The target is antitermination protein Q from Pasteurella multocida.

Target sequence: MTTINRSDVKKMLRKWGHWGNIRFGTEYPSSAPLMYQRQKIAYCSSRCNDAQGMILDQFVSNLACVNEEYRELLVAVYVYQVPLSVISKENDRAERTIRDWLETAELIVLGQIIQNRKTMATLSFLVA

Starting minibinder sequence: SSRWQMIIAEYIVEQFRVAARLLRRLERVPRGDRRRHRRIRRQLEAQLAWAYALLDRFEERVRQ

This is the structural model for those sequences.
């Protein structure tokens, strides 16, 4: 992959979020509620390796230097999979406003990814 | 921040409430409907595994 867009960053961040979560679920049933179906699919196909996970974790952590709200938003969305409607309600903001925050945070992660060719190569395997 | 921790905690509680609803659904499955019972039991197990994974992750976060 020679170019990376924000949709690619979403896929990477989903795998980063699952990377931290799946260590506790070794025996999942084959069928599940809607939310568990997402986790099951992600566990089987979206697991990043430790090197990739640590890189993305650092990039997400770096958002605190820009705006701590951005770091917290990415964690809520990708690690805990909190729906934007819930985040919108709890922050008393329109869902579009939360979506704009999310897009900004994702673009900052994109900016960090593209600064290093080796990093891009390492992470590009996540977006097949 | 305490606001984001509360948002996340409330969502994790909701995952356990979903599990409780699945358990009540399982209780209402007619005796002899072994297929529906197995399906709902699997959903309950998956929901609990997910809820506990999030809780463990959250406890680690709060401890730091």

All structures and outcomes described here are computed predictions, and none has been measured.

## Candidate 1: F58R

With F58R, the design is far less likely to bind, by the model. F58, on the binder's second helix, only grazes target Y80, yet the arginine variant cannot be placed reliably. A charge may be unwelcome beside this aromatic ring.

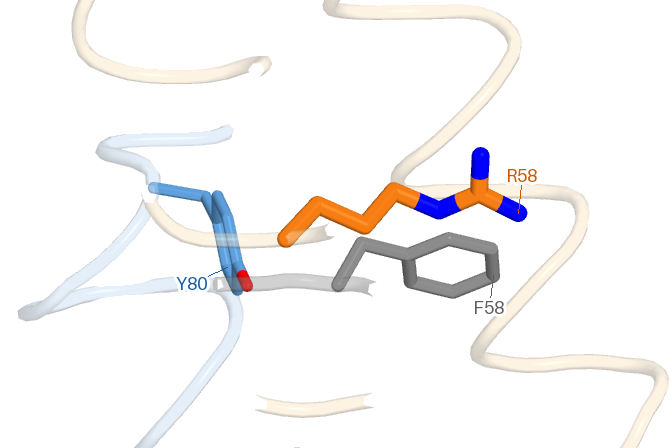
F58R near target Y80, with the old side chain gray, the new one orange and target residues blue. Only one of the repeated predictions is pictured each time, with dashes for its possible hydrogen bonds; the text goes by what most predictions agree on, which may be fewer bonds.

## Candidate 2: Y11H

Y11H improves the modelled interface and gives a new incumbent. On the first helix, tyrosine rests against target Q81, V82 and P83. Histidine keeps those contacts and adds hydrogen bonds to the target backbone at Y80 and Q81. Its smaller ring probably puts polar atoms where that backbone can reach them.

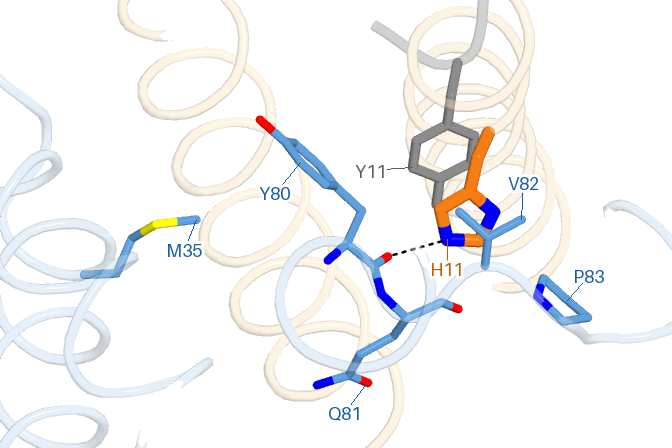
Y11H with target Y80, Q81, V82 and P83.

## Candidate 3: A46G

A46G leaves the prediction about level, so the incumbent stays. This second-helix alanine just brushes target Q39, and glycine makes no lasting contact. The methyl group appears to contribute little.

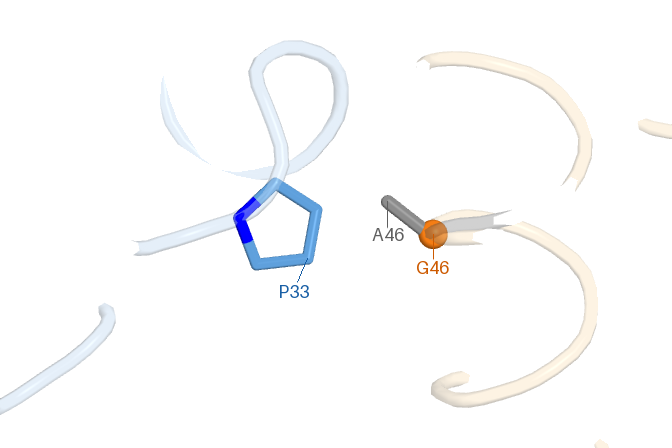
A46G near target P33, with the old binder laid onto the new pose.

## Candidate 4: R57W

The modelled interface deteriorates sharply with R57W. The second-helix arginine lies against target G20, F24, V79 and Y80, and tryptophan trades F24 for N21. Binder F58 gains a backbone hydrogen bond to target Y80, while binder H11 loses its bond to target Q81. A rigid double ring may suit this site less well than a long, flexible chain.

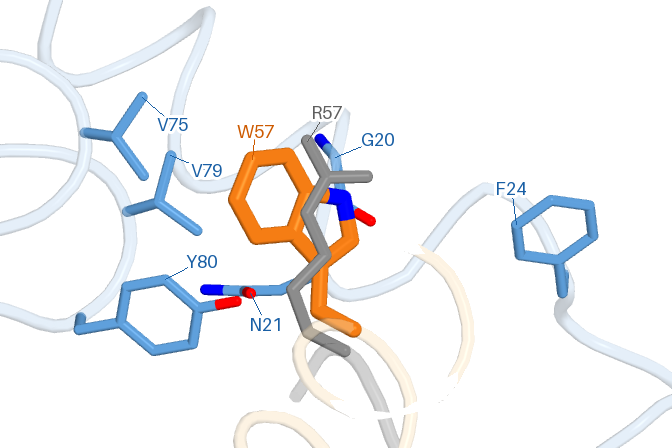
R57W among target G20, N21, F24, V79 and Y80.

## Candidate 5: R3K

R3K makes binding more likely, by the model, and is carried forward. At the start of the first helix, either residue forms a salt bridge with target E69 and a hydrogen bond with target N91. Lysine also nestles against N91, which may explain the gain, although binder R57 loses contact with target F24.

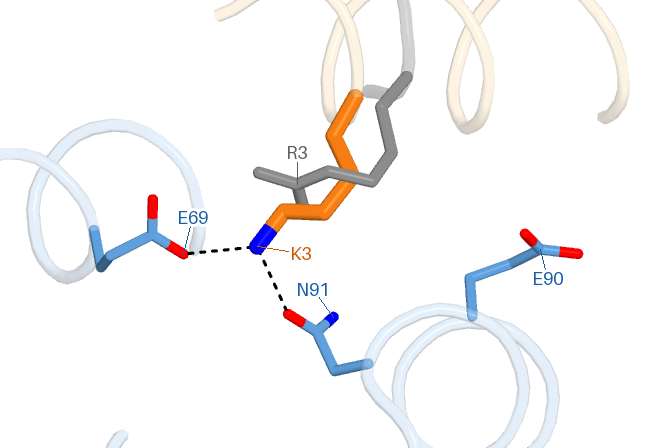
R3K with target E69, E90 and N91.

## Candidate 6: V18L, A46Y, L54Q

Together, V18L, A46Y and L54Q worsen the modelled interface. The pose moves, binder position 18 loses its faint contact with target L34, and the new tyrosine only skims target M35 and Y43. Glutamine at second-helix position 54 still meets target Y80. A polar amide may be a poorer partner for that ring than leucine, but no mutation is tested alone.

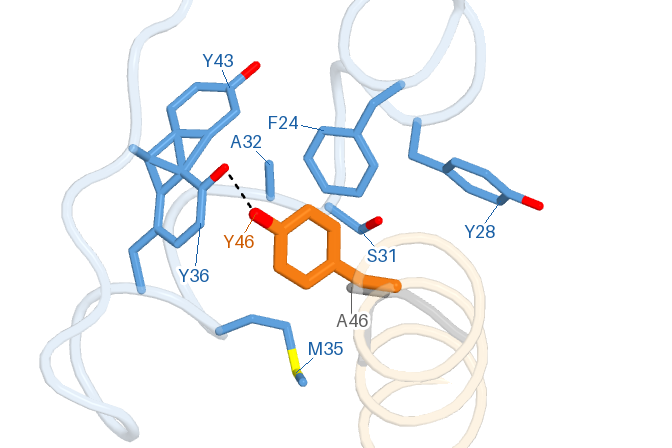
A46Y with nearby target residues, including M35, Y36 and Y43.

## Candidate 7: I8V

The I8V design is less likely to bind, by the model. Both side chains reach from the first helix to target Y80, but the binder resettles, bringing its F58 against the same ring. Valine is one carbon smaller, so isoleucine's extra bulk may help seat the helix.

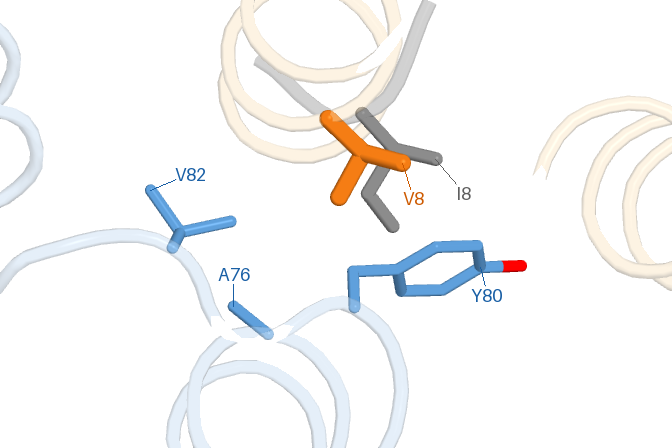
I8V beside target A76, Y80 and V82.

## Candidate 8: F58E

F58E causes a large deterioration in the modelled interface. Glutamate hydrogen-bonds to target Y80, which phenylalanine only grazed, and in the altered pose binder R61 no longer sits near the like-charged target R71. These apparent gains do not explain the result. Since both charges fare badly at position 58, its hydrophobic character probably matters.

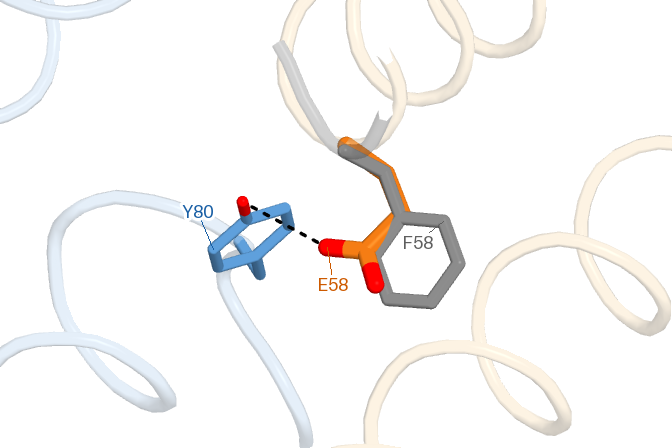
F58E beside target Y80.

## Candidate 9: V18I

V18I makes little difference to predicted binding and is not kept. The first-helix valine scarcely reaches target L34, and isoleucine finds no stable partner, consistent with a position at the margin of the interface.

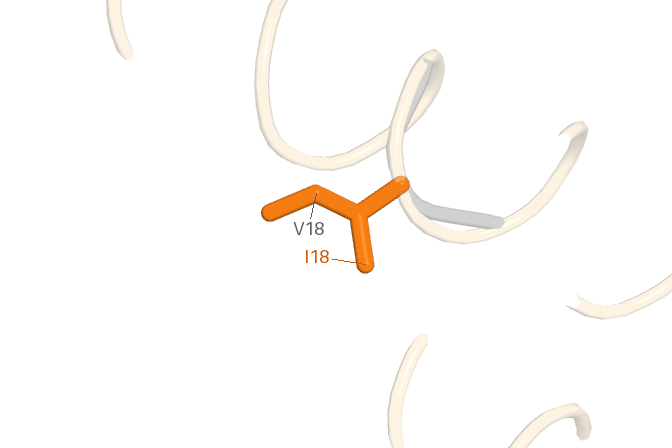
V18I, with the old binder laid onto the new pose and no target residue close enough to draw.

## Candidate 10: Q47D, E59L, E60A

Combining Q47D, E59L and E60A on the second helix makes binding far less likely, by the model. Position 47 loses light contact with target P33 and L34, while position 59 stays clear of the target. Position 60 gives up a salt bridge with target R23 and meets target Y28 instead. The binder shifts, picking up contacts with target Y36 and Q39. The lost salt bridge is a plausible cost, though its share cannot be separated.

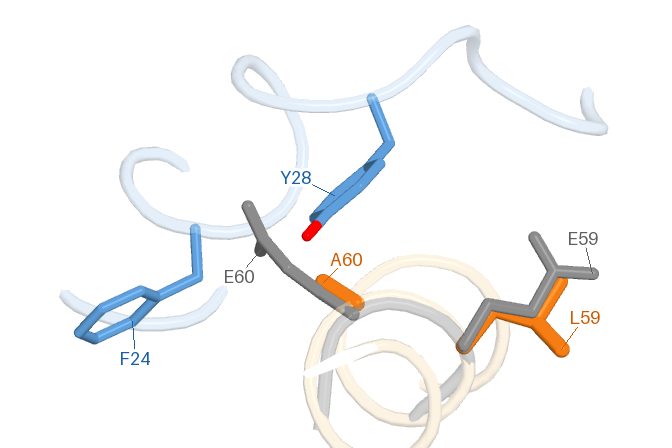
E60A and E59L with target F24 and Y28, the old binder laid onto the new pose.

## Candidate 11: S1K, W4M, R61A

With S1K, W4M and R61A, the modelled interface deteriorates greatly. On the first helix, W4 hydrogen-bonds to target E69 and lies across target E69, E72, L73, A76 and I87, whereas methionine retains only E72, L73 and A76. R61A removes a salt bridge to target E72, and S1K loses a glancing contact there. As the pose changes, binder K3 loses its bonds to target E69 and N91, and new contacts elsewhere do not compensate. Losing the broad indole ring is one likely contributor.

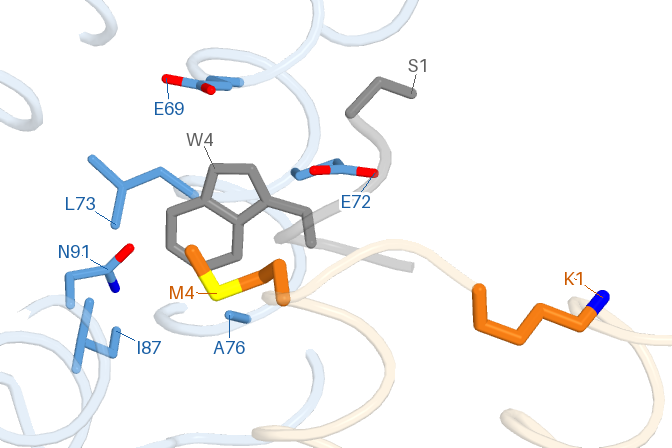
W4M and S1K with target E69, E72, L73, A76 and I87.

## Candidate 12: K3R, W4Y, I12F

The design carrying K3R, W4Y and I12F is much less likely to bind, by the model. In the incumbent, K3 pairs with target E69, W4 covers the patch around target L73, and I12 leans on target Y80. The variant has no dependable pose, so its contacts cannot show which change matters most.

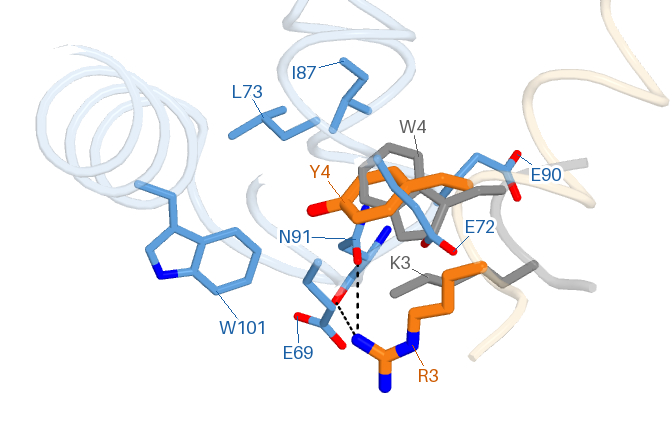
W4Y and K3R with target residues including E69, L73, I87 and N91.

## Candidate 13: E27R, A53I, R61D

E27R, A53I and R61D jointly improve the modelled interface, and all three enter the incumbent. Binder position 27 has no steady partner before or after. On the second helix, I53 presses against target N21 and K40, where alanine hardly reached N21. D61 hydrogen-bonds to target Y80, giving up arginine's salt bridge with target E72 but also its closeness to the positive target R71.

In the adjusted pose, binder F58 engages target Y80 and binder Y52 meets target Y36, while some contacts with target P83 and G20 lapse. Fuller packing and reduced repulsion may both help, but neither is isolated.

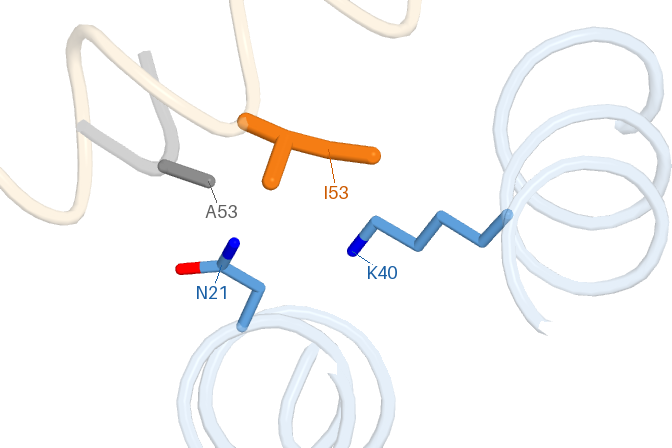
A53I with target N21 and K40.

## Candidate 14: K3R

K3R alone leaves predicted binding essentially unchanged, and lysine stays. Arginine preserves the bonds to target E69 and N91 but lacks the snug fit against N91. Lysine's earlier advantage therefore seems to depend on the rest of the design.

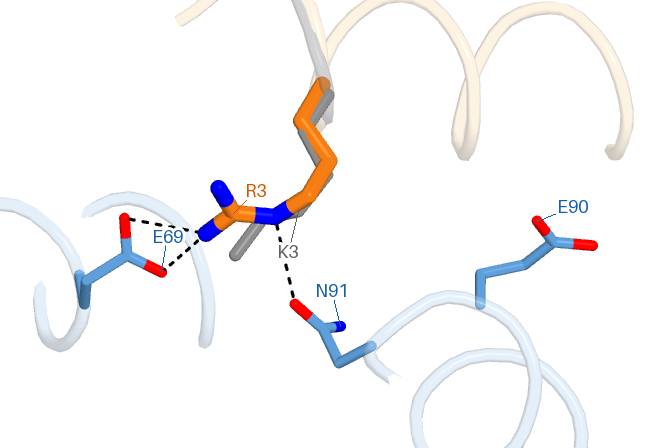
K3R with target E69, E90 and N91.

## Candidate 15: D56A

The D56A design is more likely to bind, by the model, and becomes the incumbent. The second-helix aspartate has no persistent contact at this stage, whereas alanine sits against target F24. Binder I53 exchanges target K40 for F24 and G25, and binder Y52 gains contact with target Y28, although binder R57 loses a backbone hydrogen bond to target Y80. Removing the charge plausibly lets the helix settle onto this aromatic surface.

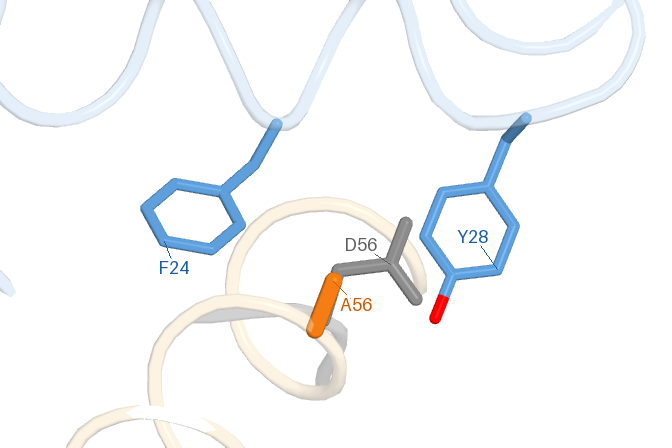
D56A beside target F24 and Y28.

## Candidate 16: I8E, Y52W, E59P

Under I8E, Y52W and E59P, the modelled interface deteriorates severely. No reliable pose emerges, so any explanation is tentative. Glutamate puts a charge where isoleucine met target Y80, tryptophan enlarges the ring facing target Y28, and proline could distort the second helix even from a position that makes no contact.

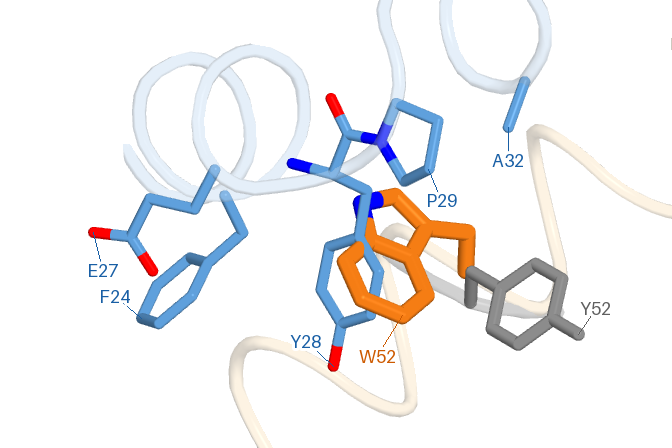
Y52W with target residues including F24 and Y28, the variant laid onto the earlier design's pose.

## What this target wants

The best design is candidate 15, which carries R3K, Y11H, E27R, A53I, D56A and R61D. By the model, it is far more likely to bind than the starting design, and its interface is predicted with confidence.

Final sequence: SSKWQMIIAEHIVEQFRVAARLLRRLRRVPRGDRRRHRRIRRQLEAQLAWAYILLARFEEDVRQ

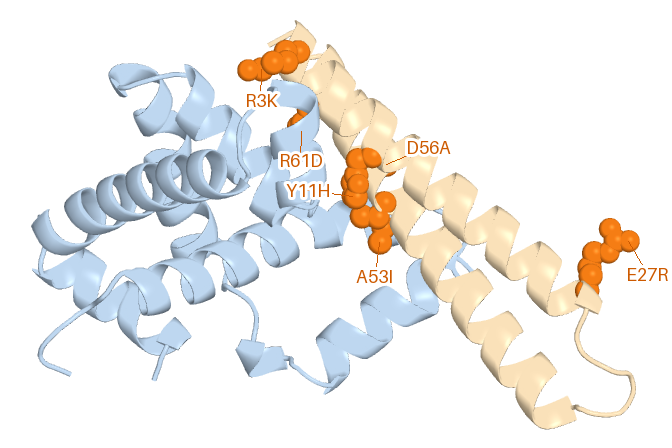
The final complex, with the target pale blue, the binder pale orange and side chains that differ from the start as orange spheres.

The predictions favor surrounding target Y80 with hydrophobic side chains, here binder I8, I12, L54 and F58. Polar partners complete the site, with binder H11 bonding to the backbone of Y80 and binder D61, introduced only in combination, also bonding to that residue. Near the binder's N-terminus, they favor a positive residue at position 3 for target E69, and keeping W4 over target L73, A76 and I87.

Along the binder's second helix, the favored arrangement offers target F24 and Y28 an uncharged surface made of Y52, I53 and a small A56. It also retains the flexible R57, which reaches target G20, N21, V79 and Y80.

The predictions argue against a charge at binder position 58, tryptophan at 57 and a shorter side chain at 8. Replacing binder W4, L54 or E60, or putting proline in a helix, also looks risky, though that evidence comes only from combined mutations.